Predicted effects of antibody mutations at an interface with a head decoration protein

The target is the head decoration protein from Odoribacter splanchnicus: MTVVNLVNEPQGVITGNDNIVIVNYFDGIRGGRSLDLTGYTEKFVKAGHILIETSDGKIQPLPVSEEAYTPLGNESASKYYGVLVATIPASKPFAAIMTRGTINPKAAPYTMSAELIAALKTALPLIDYQED

The starting antibody Fv, numbered sequentially along each chain, is: VH: EVQLVESGGGVVQPGGSLRLSCAVSGFTSSFIVLHWVRQAPGKGLDWVSLIRWDLGITYYADSVKGRFTISRDSSKNSLYLQMNSLRTEDTALYYCAKNPEPTPGSSNLGMDIWGQGTMVTVSS VL: DIQMTQSPSSLSASVGDRVTITCRASQSIDIKLNWYQQKPGKAPKLLIYVADKLQSGVPSRFSGSGSGTDFTLTISSLQPEDFATYYCQQTESKTRTFGPGTKVDIK

Backbone model:
Amino acid sequence: MTVVNLVNEPQGVITGNDNIVIVNYFDGIRGGRSLDLTGYTEKFVKAGHILIETSDGKIQPLPVSEEAYTPLGNESASKYYGVLVATIPASKPFAAIMTRGTINPKAAPYTMSAELIAALKTALPLIDYQED
Amino acid sequence: EVQLVESGGGVVQPGGSLRLSCAVSGFTSSFIVLHWVRQAPGKGLDWVSLIRWDLGITYYADSVKGRFTISRDSSKNSLYLQMNSLRTEDTALYYCAKNPEPTPGSSNLGMDIWGQGTMVTVSS
Amino acid sequence: DIQMTQSPSSLSASVGDRVTITCRASQSIDIKLNWYQQKPGKAPKLLIYVADKLQSGVPSRFSGSGSGTDFTLTISSLQPEDFATYYCQQTESKTRTFGPGTKVDIK
């Protein structure tokens, strides 16, 4: 499902890729979750972004460095939580989160390394990864 | 704790080549971003290049593109800067530096750990 | 590359003074600006990142502000250890351009 900001001001939201990166949605967090976007500098969180849960229960986008995701380290207190279903503005960080379904990793907003995908297959075993 | 130690500096003639090394210790993650930054004597800081270690993603300043190559060797925990076609304006103290751990959504962080630098002098 | 300028290029101040240094980018860099301190013979030290966030271990007398093209570093009450050269750096683009520096000297 694509989420579009419908407020009175133009938002310039590009959501056409949401249905490409989210191939099948089978299950998720009912009602969604608010993301903790402290320090987040982009205007949007894009569909397909990997979400993590911190040790104090906050849901955050997986960090990105040089346009590629940074996998959680082996000693991280955070854990993988799910996948953002629809692109949202950072000003309204209410997220629909997929926990079961299929993503196209080549359409992800940032590069998903083989190391990340391997970690996600272990941590989120109900998410499948479609090639092409 | 990550520590960075540069080496390989020296005196070289214009048009020559030199390879700098940065030994990285305390390295527990392959996701680090490392930089080369230089400073000519009495001058300001001049960013040279970066690499994201695990994926080999590199960026260069326009002034060094095509002449300098940043690389790493995981077996030696070392960062390199291969400098070719050196010019007198490349004379500087060359620092190795590291980004802190990335935060959600912040992709362009500063450099929180620096080495002591290695001096390169390009003169006839 | 995004060009960075700093003002003033140097200043003289006394301990206890409020010091303000400005940095200007040739195009908008949003809030993607860092500040560094460098003392003679030492490597630079990160003070402020993302325009206004204080690096761990940096005294609270340092603060940053600004967005877009204009940024300010403020030292609210200058201390003897603050005499140094200060650099801004943009991180909006893939190249990480530094400003030319501002030298803060003892008066």
């Amino acid at each position: 499902m694509t989420v579009v900001n419908l407020v009175n001001e133009p938002q310039g939201v590009i959501t056409g890729n949401d249905n490409i990166v989210i191939v099948n949605y089978f299950d998720g967090i009912r009602g969604g979750r608010s993301l903790d976007l402290t320090g987040y500098t982009e205007k949007f969180v894009k569909a397909g972004h990997i979400l993590i849960e911190t040790s104090d229960g906050k849901i955050q986008p997986l960090p990105v460095s040089e346009e590629a995701y940074t996998p959680l380290g082996n000693e991280s207190a955070s854990k993988y939580y799910g996948v953002l279903v629809a692109t949202i503005p950072a000003s309204k960080p209410f997220a629909a989160i997929m926990t079961r379904g299929t993503i196209n990793p080549k359409a992800a907003p940032y590069t998903m390394s083989a190391e990340l995908i391997a970690a996600l297959k272990t941590a989120l075993p109900l998410i499948d990864y479609q090639e092409d | 704790e990550v520590q960075l130690v540069e080496s390989g500096g020296g005196v070289v003639q214009p048009g020559g080549s030199l390879r700098l090394s940065c030994a990285v210790s305390g390295f527990t993650s392959s996701f680090i971003v490392l930089h080369w930054v230089r400073q000519a004597p009495g001058k300001g800081l001049d960013w040279v290049s970066l690499i994201r270690w695990d994926l080999g993603i590199t960026y260069y300043a326009d002034s060094v593109k095509g002449r300098f190559t940043i690389s790493r060797d995981s077996s030696k925990n070392s960062l390199y800067l291969q400098m070719n076609s050196l010019r007198t304006e490349d004379t500087a103290l060359y620092y190795c530096a590291k980004n802190p751990e990335p935060t959600p959504g912040s992709s362009n962080l500063g450099m929180d750990i620096w080495g002591q630098g290695t001096m390169v002098t390009v003169s006839s | 590359d995004i060009q960075m300028t700093q003002s003033p290029s140097s200043l003289s101040a006394s301990v206890g003074d409020r010091v303000t240094i400005t940095c200007r980018a040739s195009q908008s860099i949003d809030i993607k600006l860092n500040w560094y301190q460098q003392k003679p013979g030492k490597a630079p030290k990160l003070l402020i990142y993302v325009a206004d966030k204080l690096q761990s271990g940096v005294p609270s007398r340092f603060s940053g502000s600004g967005s877009g093209t204009d940024f300010t570093l403020t030292i609210s009450s200058l201390q003897p250890e603050d005499f140094a050269t200060y650099y801004c750096q943009q991180t909006e683009s893939k190249t990480r351009t530094f400003g030319p520096g501002t030298k803060v000297d003892i008066k």

All structures and binding outcomes described here come from computation, and none has been measured.

The first mutant is heavy L55->I/P104->N. L55, in CDR-H2, only grazes target A68 and S113, whereas P104, in CDR-H3, rests against target Q60, P61 and P63. Predicted binding is reduced, so the starting design remains the baseline. The isoleucine keeps the same faint contacts, but the asparagine merely brushes target T38 and Q60. Lost proline packing is a plausible cause, although the two mutations are not tested apart.

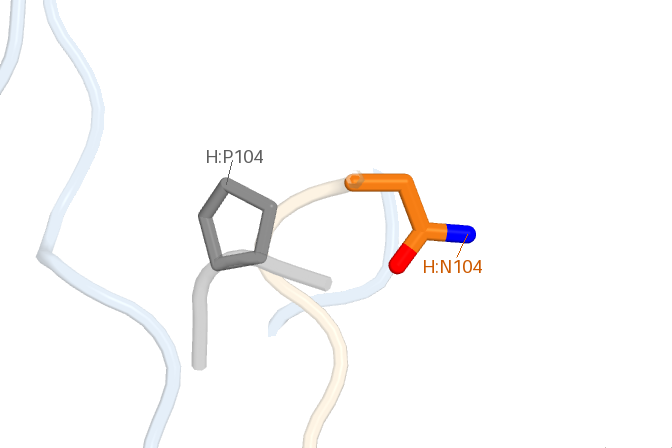
Heavy P104->N with the old binder laid onto the new pose, the old side chain gray and the new one orange; target residues, blue in the other close-ups, are too distant to be drawn. These views use one predicted model apiece and draw its polar contacts as dashes; the text follows the consensus of the predictions, so the two can differ.

Heavy L50->Q/Y59->D/P104->L replaces the same proline together with two CDR-H2 residues that lie against target E66. The combination is predicted to impair binding severely. The mutant cannot be placed reliably on the target, so its contacts are unknown. An aspartate near target E66 could be repelled, but any of the mutations may contribute.

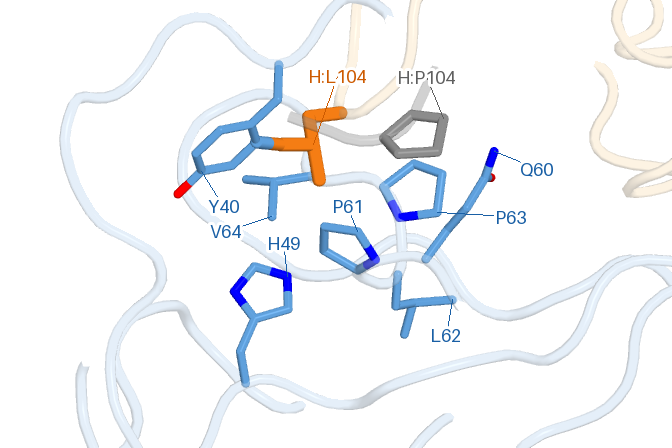
Heavy P104->L, shown with target Y40, H49 and Q60 through V64.

Heavy V33->I adds a methylene group to a CDR-H1 side chain that also meets target E66. This is expected to hurt binding. The isoleucine reaches target S65 as well as E66, and light K32 gains contact with target T41, but heavy P104 no longer packs against target P61. The extra bulk may shift the binder enough to disturb the fit of CDR-H3.

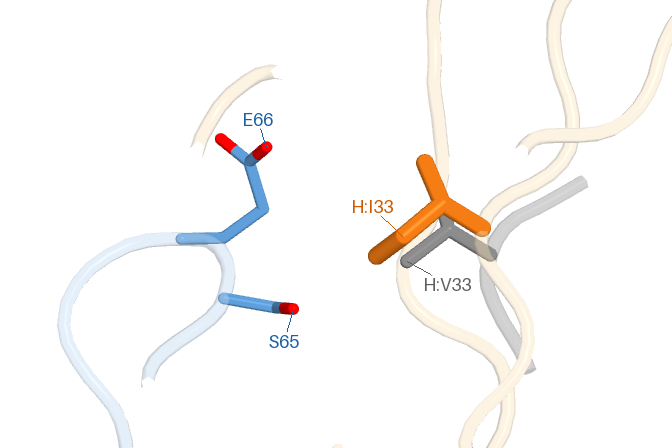
Heavy V33->I beside target S65 and E66.

Heavy L55->E puts a carboxylate where leucine skims target A68 and S113. The mutant underperforms the baseline in silico. The glutamate keeps only a marginal contact with target S113, a difference too small to explain the result. An acid may simply be unfavorable near a surface already rich in glutamates.

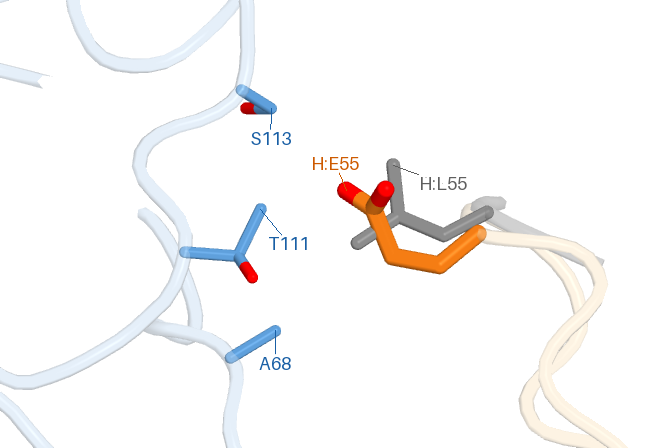
Heavy L55->E with target A68, T111 and S113.

Heavy R52->S/P104->G shrinks two side chains. R52, in CDR-H2, hydrogen-bonds to the backbone of target S65, A68 and Y69 and lies along S65, E66 and A68, while heavy P104 covers target Q60, P61 and P63. Predicted binding is greatly reduced. The serine scarcely reaches target E66, the glycine only brushes target Q60 through P63, and heavy P102 loses target T70. A new salt bridge from light D30 to target K43 does not compensate. Serine is probably too short to replace the arginine's hydrogen bonds, and glycine may loosen CDR-H3, but their shares of the loss are unresolved.

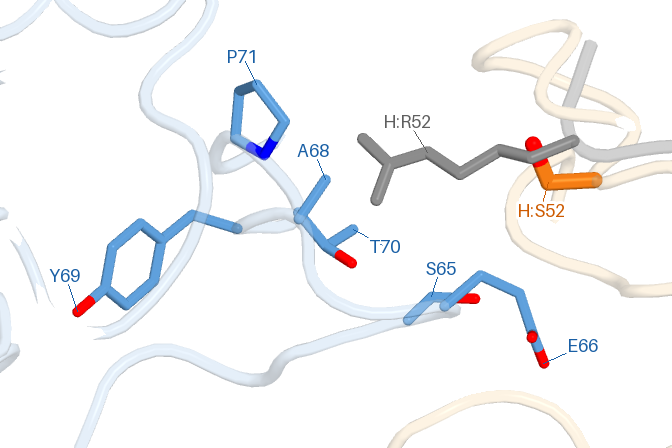
Heavy R52->S with target S65, E66 and A68 through P71.

The next mutant is heavy I57->P/light K32->R. Heavy I57, in CDR-H2, sits at the fringe of target E66 and A68, and light K32, in CDR-L1, forms a salt bridge with target E42. Together the mutations are expected to hurt binding badly. Arginine preserves the bridge, proline makes no lasting contact, and heavy P102 loses its packing against target P63. These modest changes do not account for so large an effect, though proline may strain the CDR-H2 backbone.

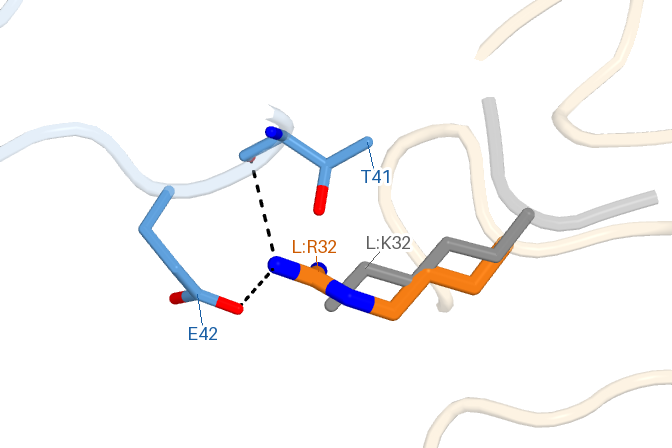
Light K32->R beside target T41 and E42.

In heavy F31->N/P104->M, the CDR-H3 proline changes along with a CDR-H1 phenylalanine that leans on target T70, P71 and E115. The pair is predicted to impair binding. The asparagine retains only target T70, the methionine extends over target D36, L37, T38 and Q60, and heavy S107 picks up target S65. The new contacts apparently fail to repay the packing given up by the two rings.

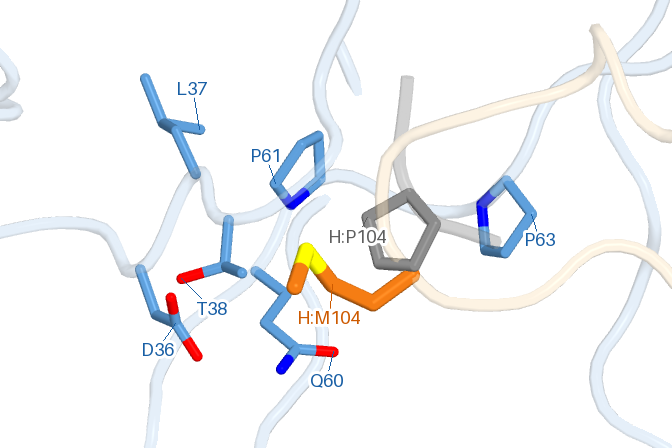
Heavy P104->M with target D36, L37, T38, Q60, P61 and P63.

Heavy N108->H/light K94->R alters residues in CDR-H3 and CDR-L3, neither of which touches the target consistently. Predicted binding is improved, and both mutations enter the baseline. Heavy H108 hydrogen-bonds to target E42, and light R94 forms a salt bridge with target E67. Each offers a donor to a target carboxylate, and arginine's longer reach and broad guanidinium may allow a pairing that lysine misses. Either or both could supply the gain.

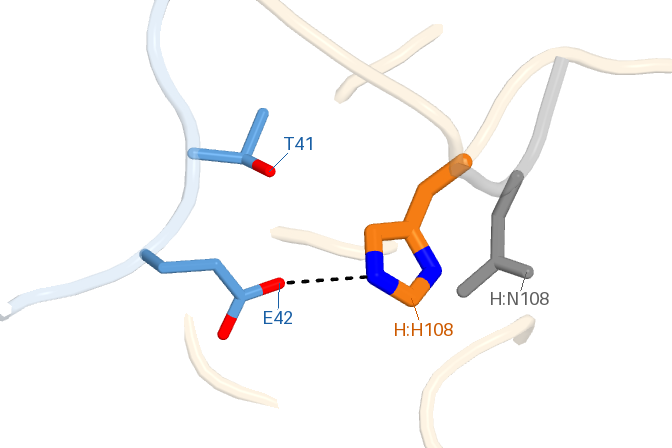
Heavy N108->H next to target T41 and E42.

Light R96->H exchanges a CDR-L3 arginine that is salt-bridged to target E66. In silico, this mutant underperforms the new baseline. The histidine hardly touches target E66, while heavy R52 trades packing against target S65 for a hydrogen bond to it. Being shorter and mostly neutral, histidine is probably a poor substitute in the ion pair.

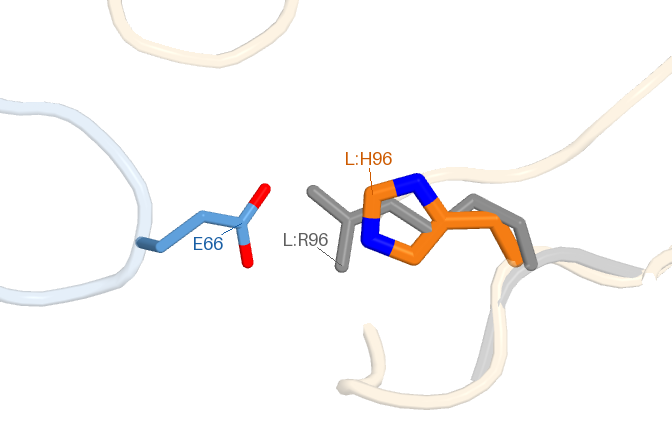
Light R96->H and target E66.

Heavy G105->K adds a side chain to a CDR-H3 residue whose backbone, in the current baseline, hydrogen-bonds to the backbone of target Y40 and T41. The mutation is expected to help binding and is carried forward. The lysine lies along target D36 and T38, forming a salt bridge with the former and a hydrogen bond to the backbone of the latter. Its own backbone still bonds to target T41, against which heavy S106 now packs. The likely benefit is that a long, positive side chain reaches a further acid while the loop keeps its hold on target T41.

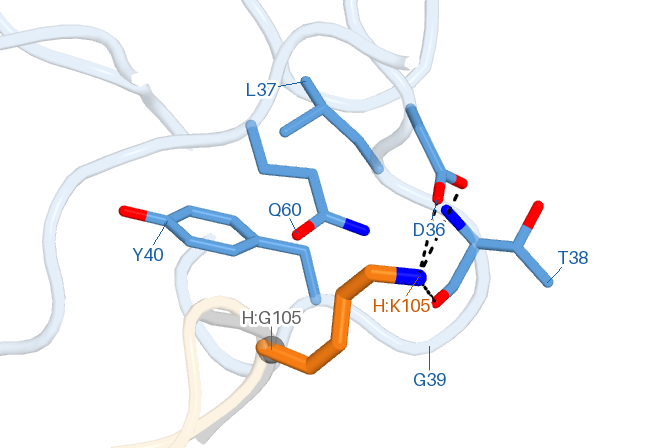
Heavy G105->K with target D36 through Y40 and Q60.

Heavy V33->F/light R96->K changes two partners of target E66, the valine that packs against it and the arginine that pairs with its charge. Predicted binding is sharply reduced. No dependable pose emerges from which to read contacts. Crowding by phenylalanine would agree with the earlier result for isoleucine, but lysine may also reproduce the arginine's geometry poorly.

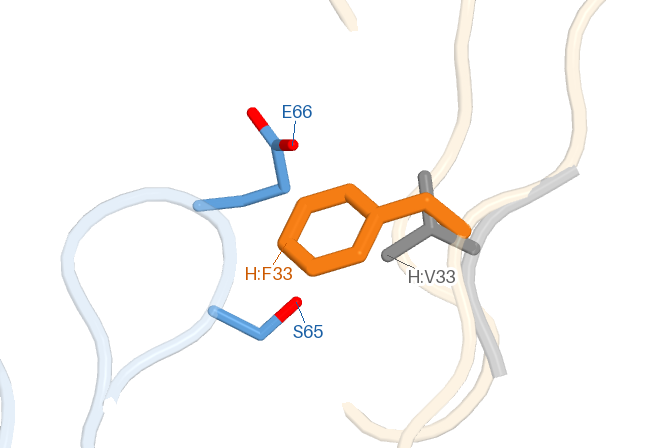
Heavy V33->F, with the mutant laid onto the earlier design's pose, beside target S65 and E66.

In heavy I57->Y/S106->G, the isoleucine being replaced grazes target E66 and A68, and the CDR-H3 serine rests on target T41. These mutations are predicted to impair binding. The tyrosine makes only glancing contact with target E66, A68 and T111, as does the glycine with target T41. Heavy K105 loses a backbone hydrogen bond to target T41, light I31 loses its packing there, and heavy S107 leaves target V64. The pattern suggests that glycine unsettles this stretch of CDR-H3, although a cost from tyrosine cannot be excluded.

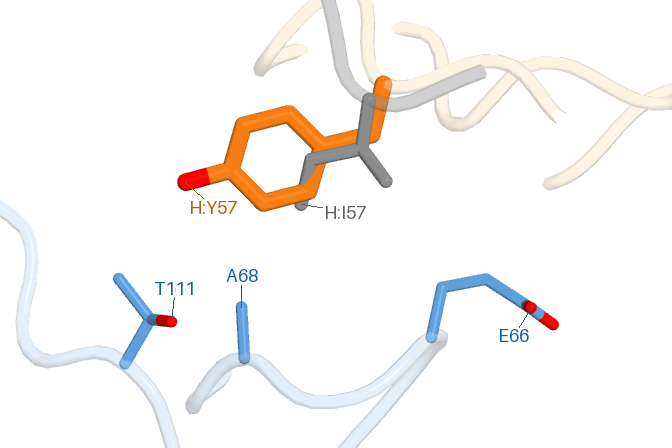
Heavy I57->Y with target E66, A68 and T111.

Heavy R52->W/I57->N replaces the same peripheral isoleucine and the arginine that bonds to the backbone of target S65, A68 and Y69. The mutant underperforms in silico by a wide margin, and its placement on the target is uncertain. Tryptophan, like the earlier serine, lacks the charge and array of donors that seem to suit this loop. Both arginine replacements come with a second mutation, however, so this remains an inference.

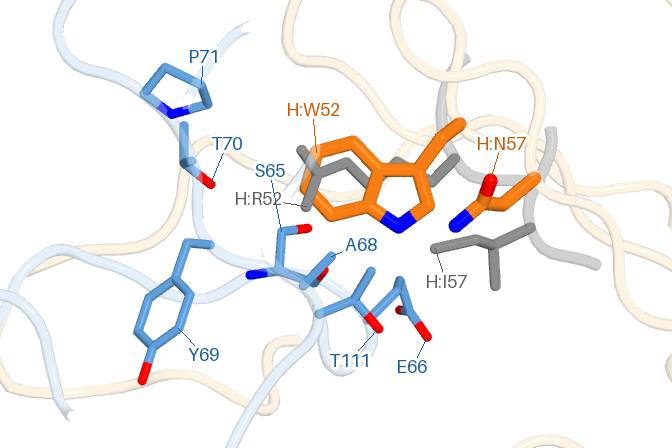
Heavy R52->W/I57->N with target S65, E66, A68 through P71 and T111.

Heavy Y59->F/N99->R/S107->N spans CDR-H2 and CDR-H3. The tyrosine lies against target E66, the asparagine only just reaches it, and the serine contacts target V64. This mutant outperforms the baseline in silico and replaces it. Heavy F59 packs against target E66 and E67, heavy R99 hydrogen-bonds to target S65 and forms a salt bridge with E66, and heavy N107 covers target V64 and S65. Meanwhile, heavy F31 loses target E115 and light I31 loses target T41. The added ion pair is an attractive explanation, but broader packing may matter too, and no mutation can be credited alone.

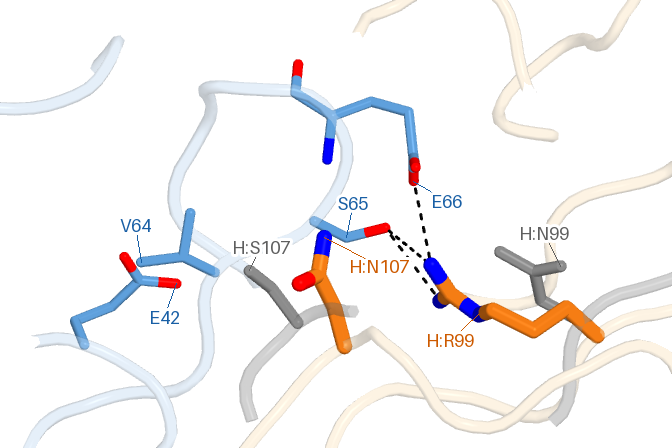
Heavy N99->R/S107->N with target E42, V64, S65 and E66.

Heavy P104->L changes only the proline seated on target Q60, P61 and P63. Predicted binding is greatly reduced, and the baseline stands. Leucine packs against target Q60 alone, heavy P102 loses target V64, and the backbone of heavy K105 loses its hydrogen bonds to target T41. Proline thus appears both to fit its own site and to hold its neighbors in position, consistent with the poorer predictions for every earlier mutant that replaces it.

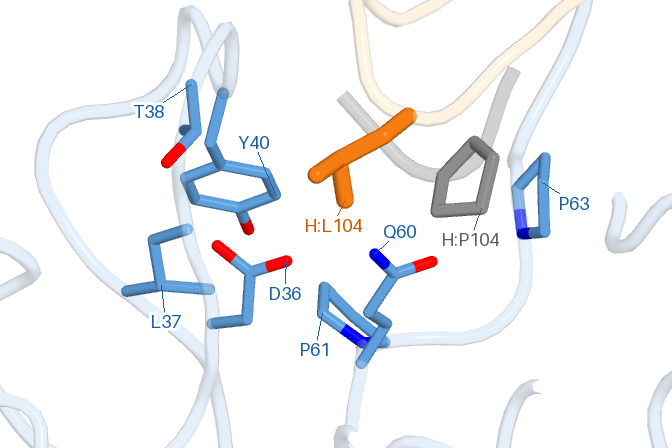
Heavy P104->L with target D36, L37, T38, Y40, Q60, P61 and P63.

The best design overall carries heavy Y59->F/N99->R/G105->K/S107->N/N108->H and light K94->R. Its predicted binding is greatly improved over the start, and its interface is modelled with confidence. Its sequence is: VH: EVQLVESGGGVVQPGGSLRLSCAVSGFTSSFIVLHWVRQAPGKGLDWVSLIRWDLGITFYADSVKGRFTISRDSSKNSLYLQMNSLRTEDTALYYCAKRPEPTPKSNHLGMDIWGQGTMVTVSS VL: DIQMTQSPSSLSASVGDRVTITCRASQSIDIKLNWYQQKPGKAPKLLIYVADKLQSGVPSRFSGSGSGTDFTLTISSLQPEDFATYYCQQTESRTRTFGPGTKVDIK

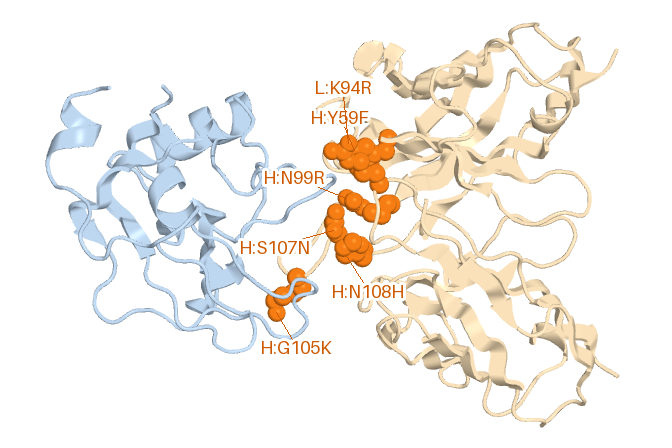
The whole final complex, with the target pale blue, the binder pale orange and the side chains that differ from the start as orange spheres.

Against this target, the predictions favor long, positive side chains facing acidic loops. Heavy R99 and light R96 pair with target E66, light R94 with target E67, light K32 with target E42, and heavy K105 with target D36, while heavy R52 donates hydrogen bonds to the backbone around target E66. Single mutations support heavy K105 and light R96 most directly. An acid has a place opposite a base, as with light D30 and target K43. The role of heavy H108 is less certain, since its hydrogen bond is not among the final contacts.

Around these charges, the predictions favor close packing and a firmly shaped CDR-H3: prolines at heavy 102 and 104, aromatic rings at heavy 31 and 59, a compact valine at heavy 33, leucines at heavy 50 and 55, and small polar residues at heavy 106 and 107. They argue against replacing heavy P104, enlarging heavy V33, placing an acid at heavy 55 or giving up the arginine at light 96. On the weaker evidence of combined mutations, they also disfavor removing heavy R52 or F31, and introducing aspartate at heavy 59, proline at heavy 57 or glycine at heavy 106.